User: A tyrosine on a target helix, beside a run of strands, marks this site on endoribonuclease YbeY from a Paceibacterota bacterium. I want to follow an 87-residue minibinder against it.

Target: MLRPDTISIINQTKGKLPRLPFANIKDKILGKKYELSIVFLEDKEIKKINKKYRGKNKPTNVLSFSLAENSGEILLAPDVIKKEAPKFGMNIKNFTGFLIIHGMLHLLGFDHGSTMEAKEEKWKKYFHIK

Starting binder: KKKISLEELVEILKEALEEVEKGNVKEAVEKAVEKLEKYEGQSVFLLKIVLKKYADNPEKLKELLKEAIKGKDVESVVDVFRDFALQ

Here is the predicted structure of the unmutated complex.
Amino acid sequence: MLRPDTISIINQTKGKLPRLPFANIKDKILGKKYELSIVFLEDKEIKKINKKYRGKNKPTNVLSFSLAENSGEILLAPDVIKKEAPKFGMNIKNFTGFLIIHGMLHLLGFDHGSTMEAKEEKWKKYFHIK
Amino acid sequence: KKKISLEELVEILKEALEEVEKGNVKEAVEKAVEKLEKYEGQSVFLLKIVLKKYADNPEKLKELLKEAIKGKDVESVVDVFRDFALQ
């Protein structure tokens, strides 16, 4: 292989993943050298993690963890995403893409606010996520 | 590539622990990462990241490996590695 793999995408659910350019999104937002793990989890599993690390005893749509200076993971719950997408006026694919962008900006150290929202809109337009 | 079994994972980590206990810490990490690269999956990717993170901290690496080899499935091992990375 001419370039080492810097992204791992694993589906630990029974459903199919949306077709998104995960590697291209990662390379553009986090850089080619950033090592990213993306894992799709059942509600039960992400609930356990959310409780342990965030103190919230409920499933959530996305969790992001910076594991090292240039490495991290994003955990996603497709069943939560499916339920929440209509509330945001988005289909499941687009909402998943948005949450991945959102998670990556958190890995870069951004917090909720107008700066992060502007970057989210920029990347949504770039990747054609409505 | 093939998903790693618990038995294969534990064997790699036990070998790494033996080398860390002999003082061959960086070589232990390099060999463990090389063996893990033969497999695919979230467990492999995360484990390589965390092993590299602790390559310069033999006491933490030893603690991590001792706890991880007690895991009852691959996901339990991954959880141990995540716990250490987030401390």
């Amino acid at each position: 292989m001419l370039r080492p793999d810097t992204i791992s995408i694993i589906n630990q659910t029974k459903g199919k993943l949306p077709r998104l350019p995960f590697a291209n999104i990662k390379d553009k937002i986090l850089g080619k050298k950033y090592e990213l793990s993306i894992v799709f989890l059942e509600d039960k599993e992400i609930k356990k993690i959310n409780k342990k690390y965030r103190g919230k005893n409920k499933p959530t749509n996305v969790l992001s963890f910076s594991l090292a200076e240039n490495s991290g993971e994003i955990l996603l719950a497709p069943d939560v995403i499916k339920k929440e997408a209509p509330k945001f006026g988005m289909n499941i694919k687009n909402f998943t893409g948005f949450l991945i962008i959102h998670g990556m900006l958190h890995l870069l150290g951004f917090d909720h606010g107008s700066t992060m929202e502007a970057k989210e809109e920029k990347w949504k337009k770039y990747f054609h996520i409505k | 590539k093939k998903k790693i079994s618990l038995e294969e994972l534990v064997e790699i980590l036990k070998e790494a622990l033996e080398e860390v206990e002999k003082g061959n810490v960086k070589e232990a990490v390099e060999k463990a990462v090389e063996k893990l690269e033969k497999y695919e999956g979230q467990s492999v990717f995360l484990l390589k990241i965390v092993l590299k993170k602790y390559a310069d901290n033999p006491e933490k690496l030893k603690e991590l490996l001792k706890e991880a080899i007690k895991g009852k499935d691959v996901e339990s091992v991954v959880d141990v590695f995540r716990d250490f990375a987030l401390q």

Expert: The binder's third helix lies against the strands, and its fifth meets that tyrosine, Tyr53. All structures here are computed, and every effect on binding is a model's judgment of the interface, not a measurement. Each round mutates the best binder so far, the incumbent.

User: What does Phe45Tyr do? This third-helix ring rests on the target's Ser8, Glu35, Leu36 and Ser37.

Expert: Binding is about as likely as before, by the model, so the start remains the incumbent. Tyrosine keeps those contacts and hydrogen-bonds to the target backbone at Asp5, Thr6 and Ile7. Such exposed bonds may merely replace bonds to water.

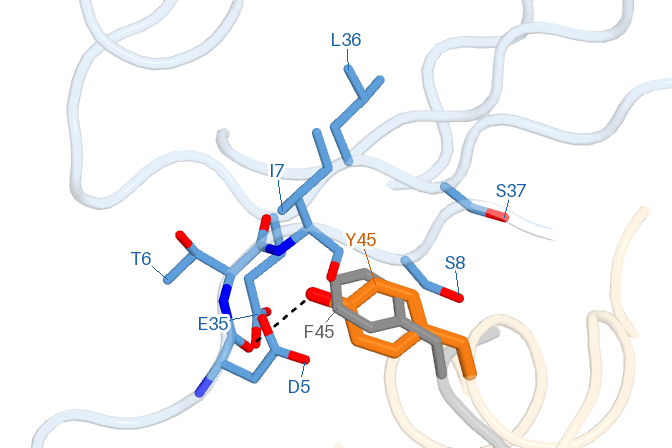
Phe45Tyr near target Ser8 and Glu35, with the old side chain gray, the new orange and target residues blue. Only one of the repeated predictions is pictured each time, with dashes for its possible hydrogen bonds; the text follows the consensus of the predictions, so the two can differ.

User: And Ile49Thr, a turn along, where isoleucine touches the target's Glu35 and Ser71?

Expert: The model finds this more likely to bind, and it becomes the incumbent. Thr49 and Phe45 now contact the target's Leu67, and binder Glu75 pairs with target Lys48, though binder Lys52 loses its salt bridge to target Glu35. A smaller, polar side chain plausibly suits this partly polar spot.

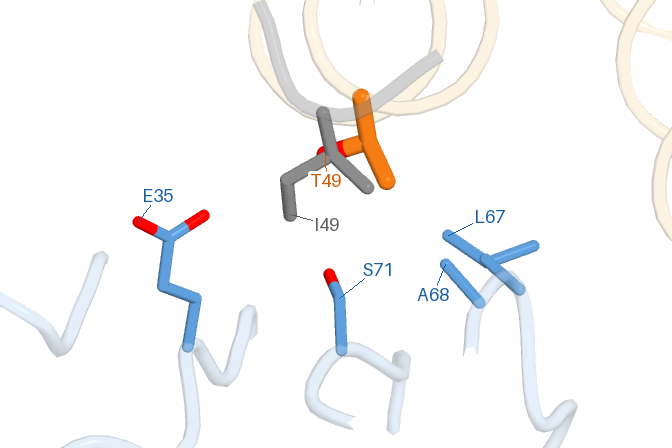
Ile49Thr with target Glu35, Leu67, Ala68 and Ser71.

User: What about Lys3Asp, in a loop, with Ser43Pro, in the third helix? Neither original residue steadily touches the target.

Expert: Predicted binding becomes more likely, and both carry forward. Neither new residue makes steady contact, and Phe45 leaves the target's Leu67, so contacts don't explain the gain. Proline might stabilize the helix's start, but its effect isn't isolated.

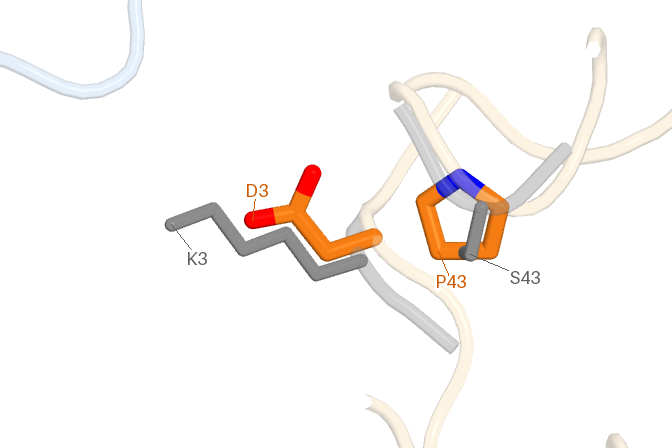
Lys3Asp and Ser43Pro, with no target residue close enough to draw.

User: Gln42, early in that helix, touches the target's Val39 and hydrogen-bonds to its Glu73. How does Gln42Asp fare?

Expert: It is much less likely to bind, by the model, and is dropped. Aspartate still touches Val39 but loses the hydrogen bond and puts negative charge near Glu73. Its shorter reach may fit this spot poorly.

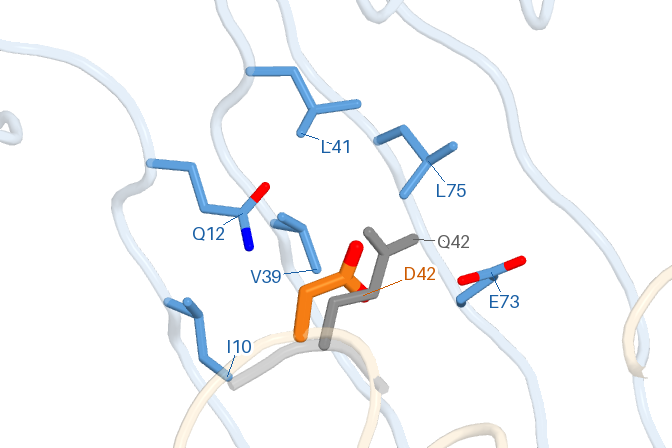
Gln42Asp near target Val39 and Glu73.

User: Take Lys53Glu with Arg82Lys. Lys53 hydrogen-bonds to the target's Leu67 backbone and touches its Ala68. Arg82, on the fifth helix, lies against target Tyr53 and Phe65 and pairs with Glu73.

Expert: The modelled likelihood of binding falls steeply, so the incumbent stays. The binder cannot be placed with confidence, leaving no new contacts to read. Glutamate cannot donate lysine's hydrogen bond, but either mutation could be responsible.

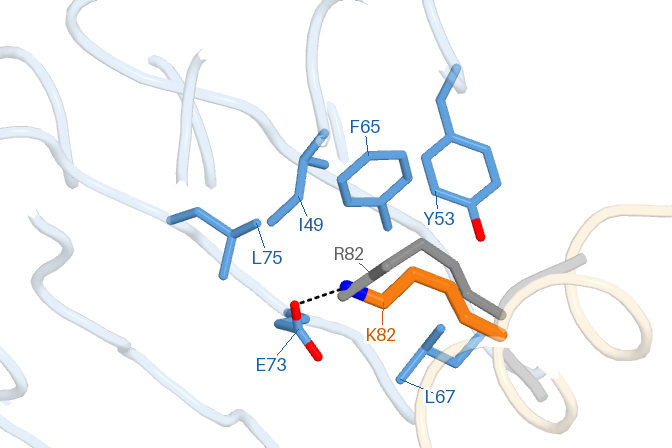
Arg82Lys near target Tyr53, Phe65 and Glu73.

User: What of Phe45Leu with Asp79Ser? The ring covers the target's Glu35, Leu36 and Ser37, while fifth-helix Asp79 shares a backbone hydrogen bond with target Tyr53.

Expert: This pair is less likely to bind, by the model, and is discarded. Leu45 misses Ser37, and Ser79 bonds to the target's Lys52 instead. Binder Lys53 and Glu75 lose their bonds to the target too. Leucine may cover the strands less well, though the mutations aren't separated.

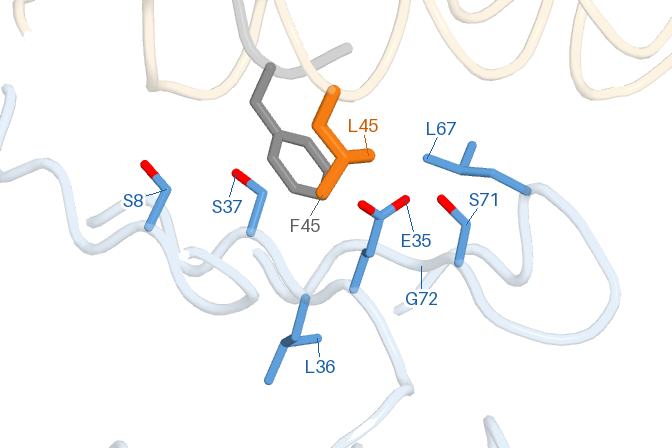
Phe45Leu near target Glu35, Leu36 and Ser37.

User: And Lys53Leu with Asp79Gln, at the residues bonded to the target's Leu67 and Tyr53 respectively?

Expert: Binding is predicted to be far less likely, so neither is kept. Gln79 hydrogen-bonds to Tyr53, but Leu53 only grazes Leu67, and binder Glu75 loses its salt bridge. Leucine's side chain cannot bond to a backbone, which may account for part of the drop.

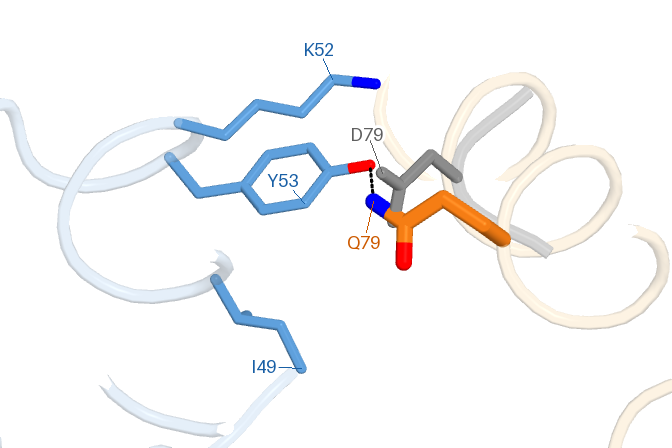
Asp79Gln with target Ile49, Lys52 and Tyr53.

User: What happens with Gln42Glu and Gly71Ala? Gln42 meets the target's Val39 and Glu73, while the loop glycine has no steady partner.

Expert: Together they are more likely to bind, by the model, giving a new incumbent. Glu42 keeps Val39 despite the like charge of Glu73, and Ala71 makes no steady contact. Binder Phe45 regains target Leu67, and binder Lys52 regains target Glu35. Glutamate preserves glutamine's length and alanine may stiffen the loop, but neither earns the credit alone.

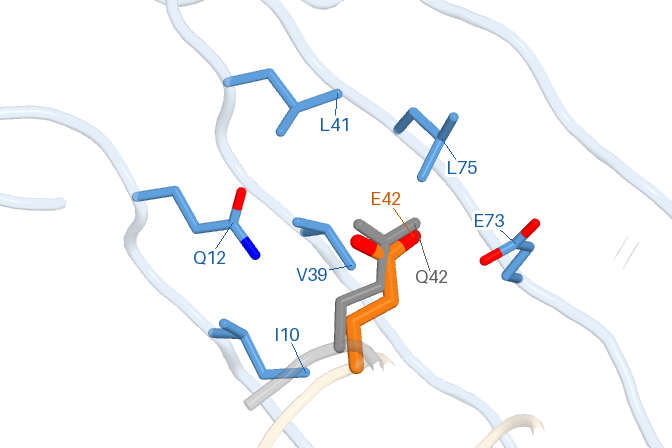
Gln42Glu near target Val39 and Glu73.

User: Consider Glu42Asn with Glu75Pro. Glu42 touches the target's Val39 near Glu73; fifth-helix Glu75 pairs with target Lys48 near target Glu45.

Expert: The model rates binding less likely, and the incumbent holds. Asn42 keeps Val39, Pro75 has no steady contact, and binder Lys52 loses Glu35. Two lost salt bridges may outweigh the relief from like charges.

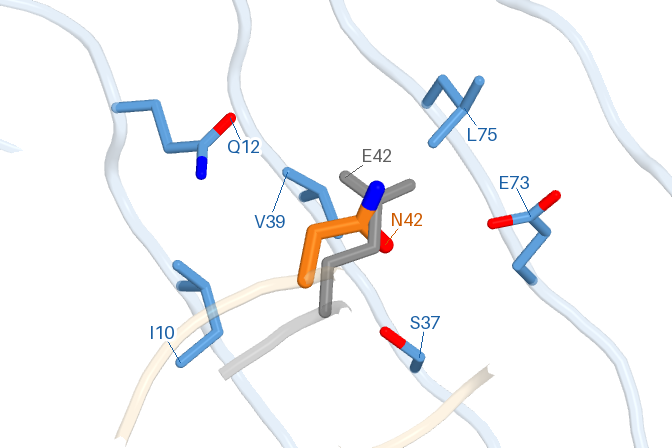
Glu42Asn near target Val39 and Glu73.

User: How about Glu42Ser, at that same Val39 contact, with Ser76Lys, a fifth-helix position without a steady partner?

Expert: These are set aside as less likely to bind, by the model. Ser42 keeps Val39 and Lys76 finds no partner. Binder Phe45, Thr49 and Lys52 lose target Leu67, Ser71 and Glu35 respectively, suggesting that the third helix shifts.

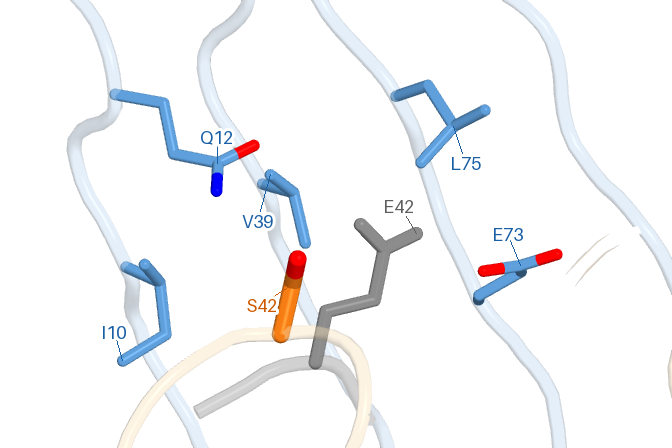
Glu42Ser near target Val39 and Glu73.

User: What about Phe45Leu with Lys53Asn? The ring spans the target's Glu35 to Ser37 plus Leu67, whose backbone Lys53 bonds to.

Expert: The predicted chance of binding drops sharply, and both are rejected. Leu45 moves to the target's Ser8 and Ile10, while Asn53 touches its Ala68 without the backbone bond. Binder Thr49 and Lys52 also lose their bonds. Shortening two anchors probably unseats the helix.

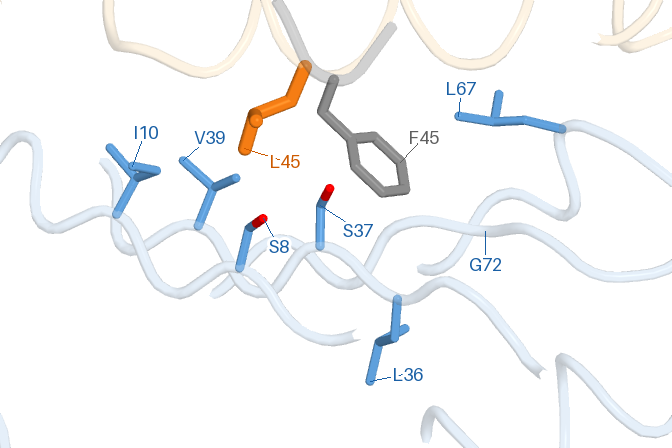
Phe45Leu near target Ser8, Ile10 and Leu67.

User: And Glu42Leu alone, replacing the acid beside the target's Val39 and Glu73?

Expert: Leucine makes binding less likely, by the model, so glutamate stays. Leu42 leaves Val39 for a backbone hydrogen bond with target Ser8. Phe45 slides toward target Thr6, Ile7 and Ser8, and binder Lys52 loses its salt bridge. A branched, nonpolar side chain apparently sits differently here.

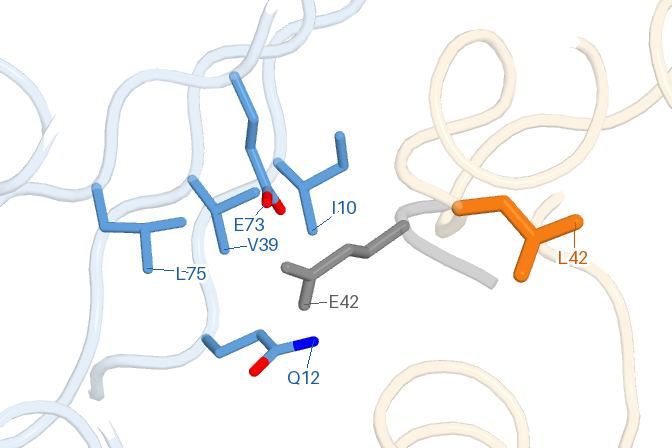
Glu42Leu near target Ile10, Val39 and Glu73.

User: What does Glu42Pro with Lys52Arg do? The binder's glutamate touches target Val39, and its lysine pairs with target Glu35.

Expert: The model considers this far less likely to bind, and it goes no further. Pro42 touches the target's Ile10 and Val39, but Arg52 has no steady contact, and binder Glu75 loses target Lys48. Proline beside Pro43 may distort the helix's start, or arginine may fit poorly.

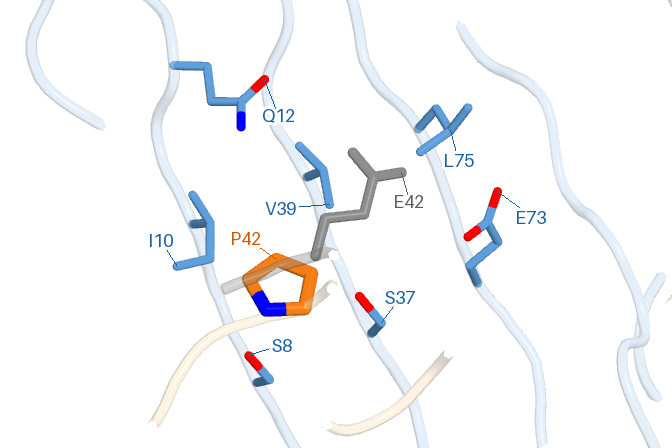
Glu42Pro near target Ile10 and Val39.

User: And Val33Ile with Val78Ser, in the second and fifth helices, where neither valine steadily contacts the target?

Expert: The modelled likelihood of binding is essentially unchanged, as is the incumbent. Phe45 adds the target's Gly72, but both new residues remain without steady contacts, which probably explains the indifference.

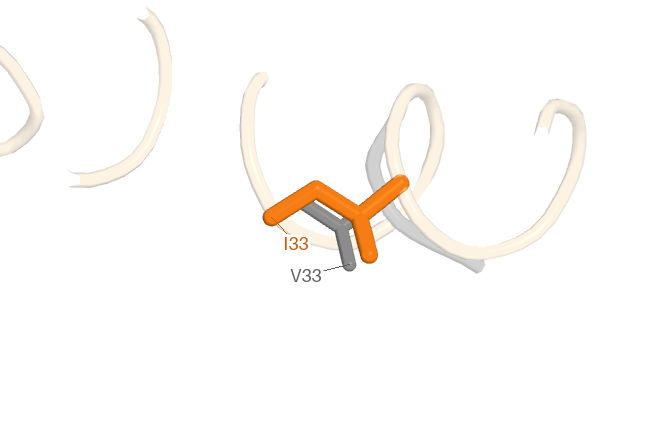
Val33Ile, with no target residue close enough to draw.

User: Take Glu75Asn with Asp83Tyr. Glu75 pairs with the target's Lys48. Asp83, on the same helix, pairs with target Lys52 and both touches and hydrogen-bonds to Tyr53.

Expert: By the model, binding is less likely, so the acids stay. Asn75 only brushes target Gln12 and Glu45, Tyr83 hardly reaches Tyr53, and binder Lys53 loses its backbone bond. Neutral replacements presumably serve the target's two lysines less well.

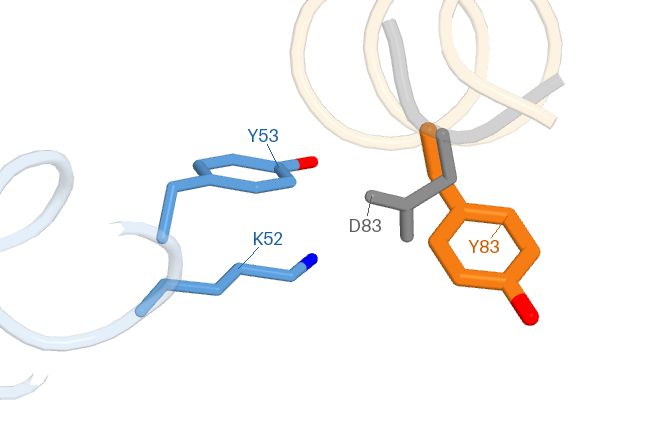
Asp83Tyr with target Lys52 and Tyr53.

User: How do Arg82Lys and Ala85Phe fare? Arg82 meets the target's Tyr53, Phe65 and Glu73, and nearby Ala85 touches its Leu67.

Expert: They are much less likely to bind, by the model, and are dropped. Lys82 keeps Tyr53 and the salt bridge but loses Phe65. Phe85 touches Leu67, which binder Leu46 now misses. The ring may crowd that spot, or lysine may lack arginine's broad, flat tip.

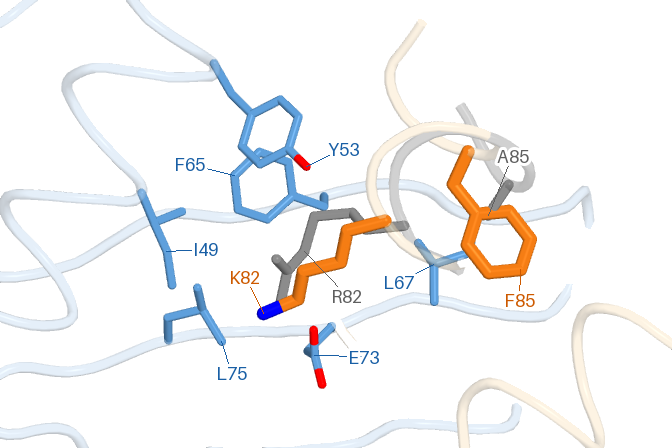
Arg82Lys and Ala85Phe near target Tyr53, Phe65, Leu67 and Glu73.

User: Which design comes out best?

Expert: The one carrying Lys3Asp, Gln42Glu, Ser43Pro, Ile49Thr and Gly71Ala. It has a confidently predicted interface and is far more likely to bind than the start, by the model.

Its sequence: KKDISLEELVEILKEALEEVEKGNVKEAVEKAVEKLEKYEGEPVFLLKTVLKKYADNPEKLKELLKEAIKAKDVESVVDVFRDFALQ

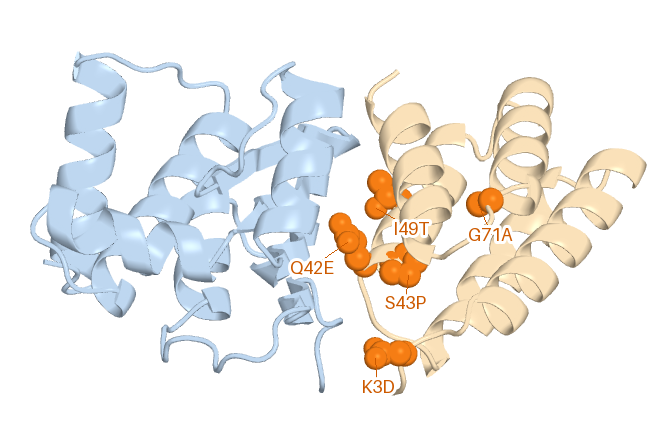
The whole final complex, target pale blue and binder pale orange, with side chains that differ from the start as orange spheres.

User: What does this target want from a binder?

Expert: On the binder's third helix, the predictions favor a long polar side chain at 42 against target Val39, an aromatic ring at 45 across the strands, and threonine at 49 beside target Ser71. Lysines at 52 and 53 reach the target's Glu35 and Leu67 backbone.

On the fifth helix, they favor acids at 75 and 83 facing target Lys48 and Lys52, and arginine at 82 between target Tyr53, Phe65 and Glu73. Binder Leu46 and Ala85 cover target Leu67, while Leu86, unvaried like Leu46, covers the two target rings.

They disfavor short or nonpolar residues at 42, leucine at 45, bulk at 85, and replacing the charged anchors. Most of that evidence comes from paired mutations, so individual blame remains uncertain.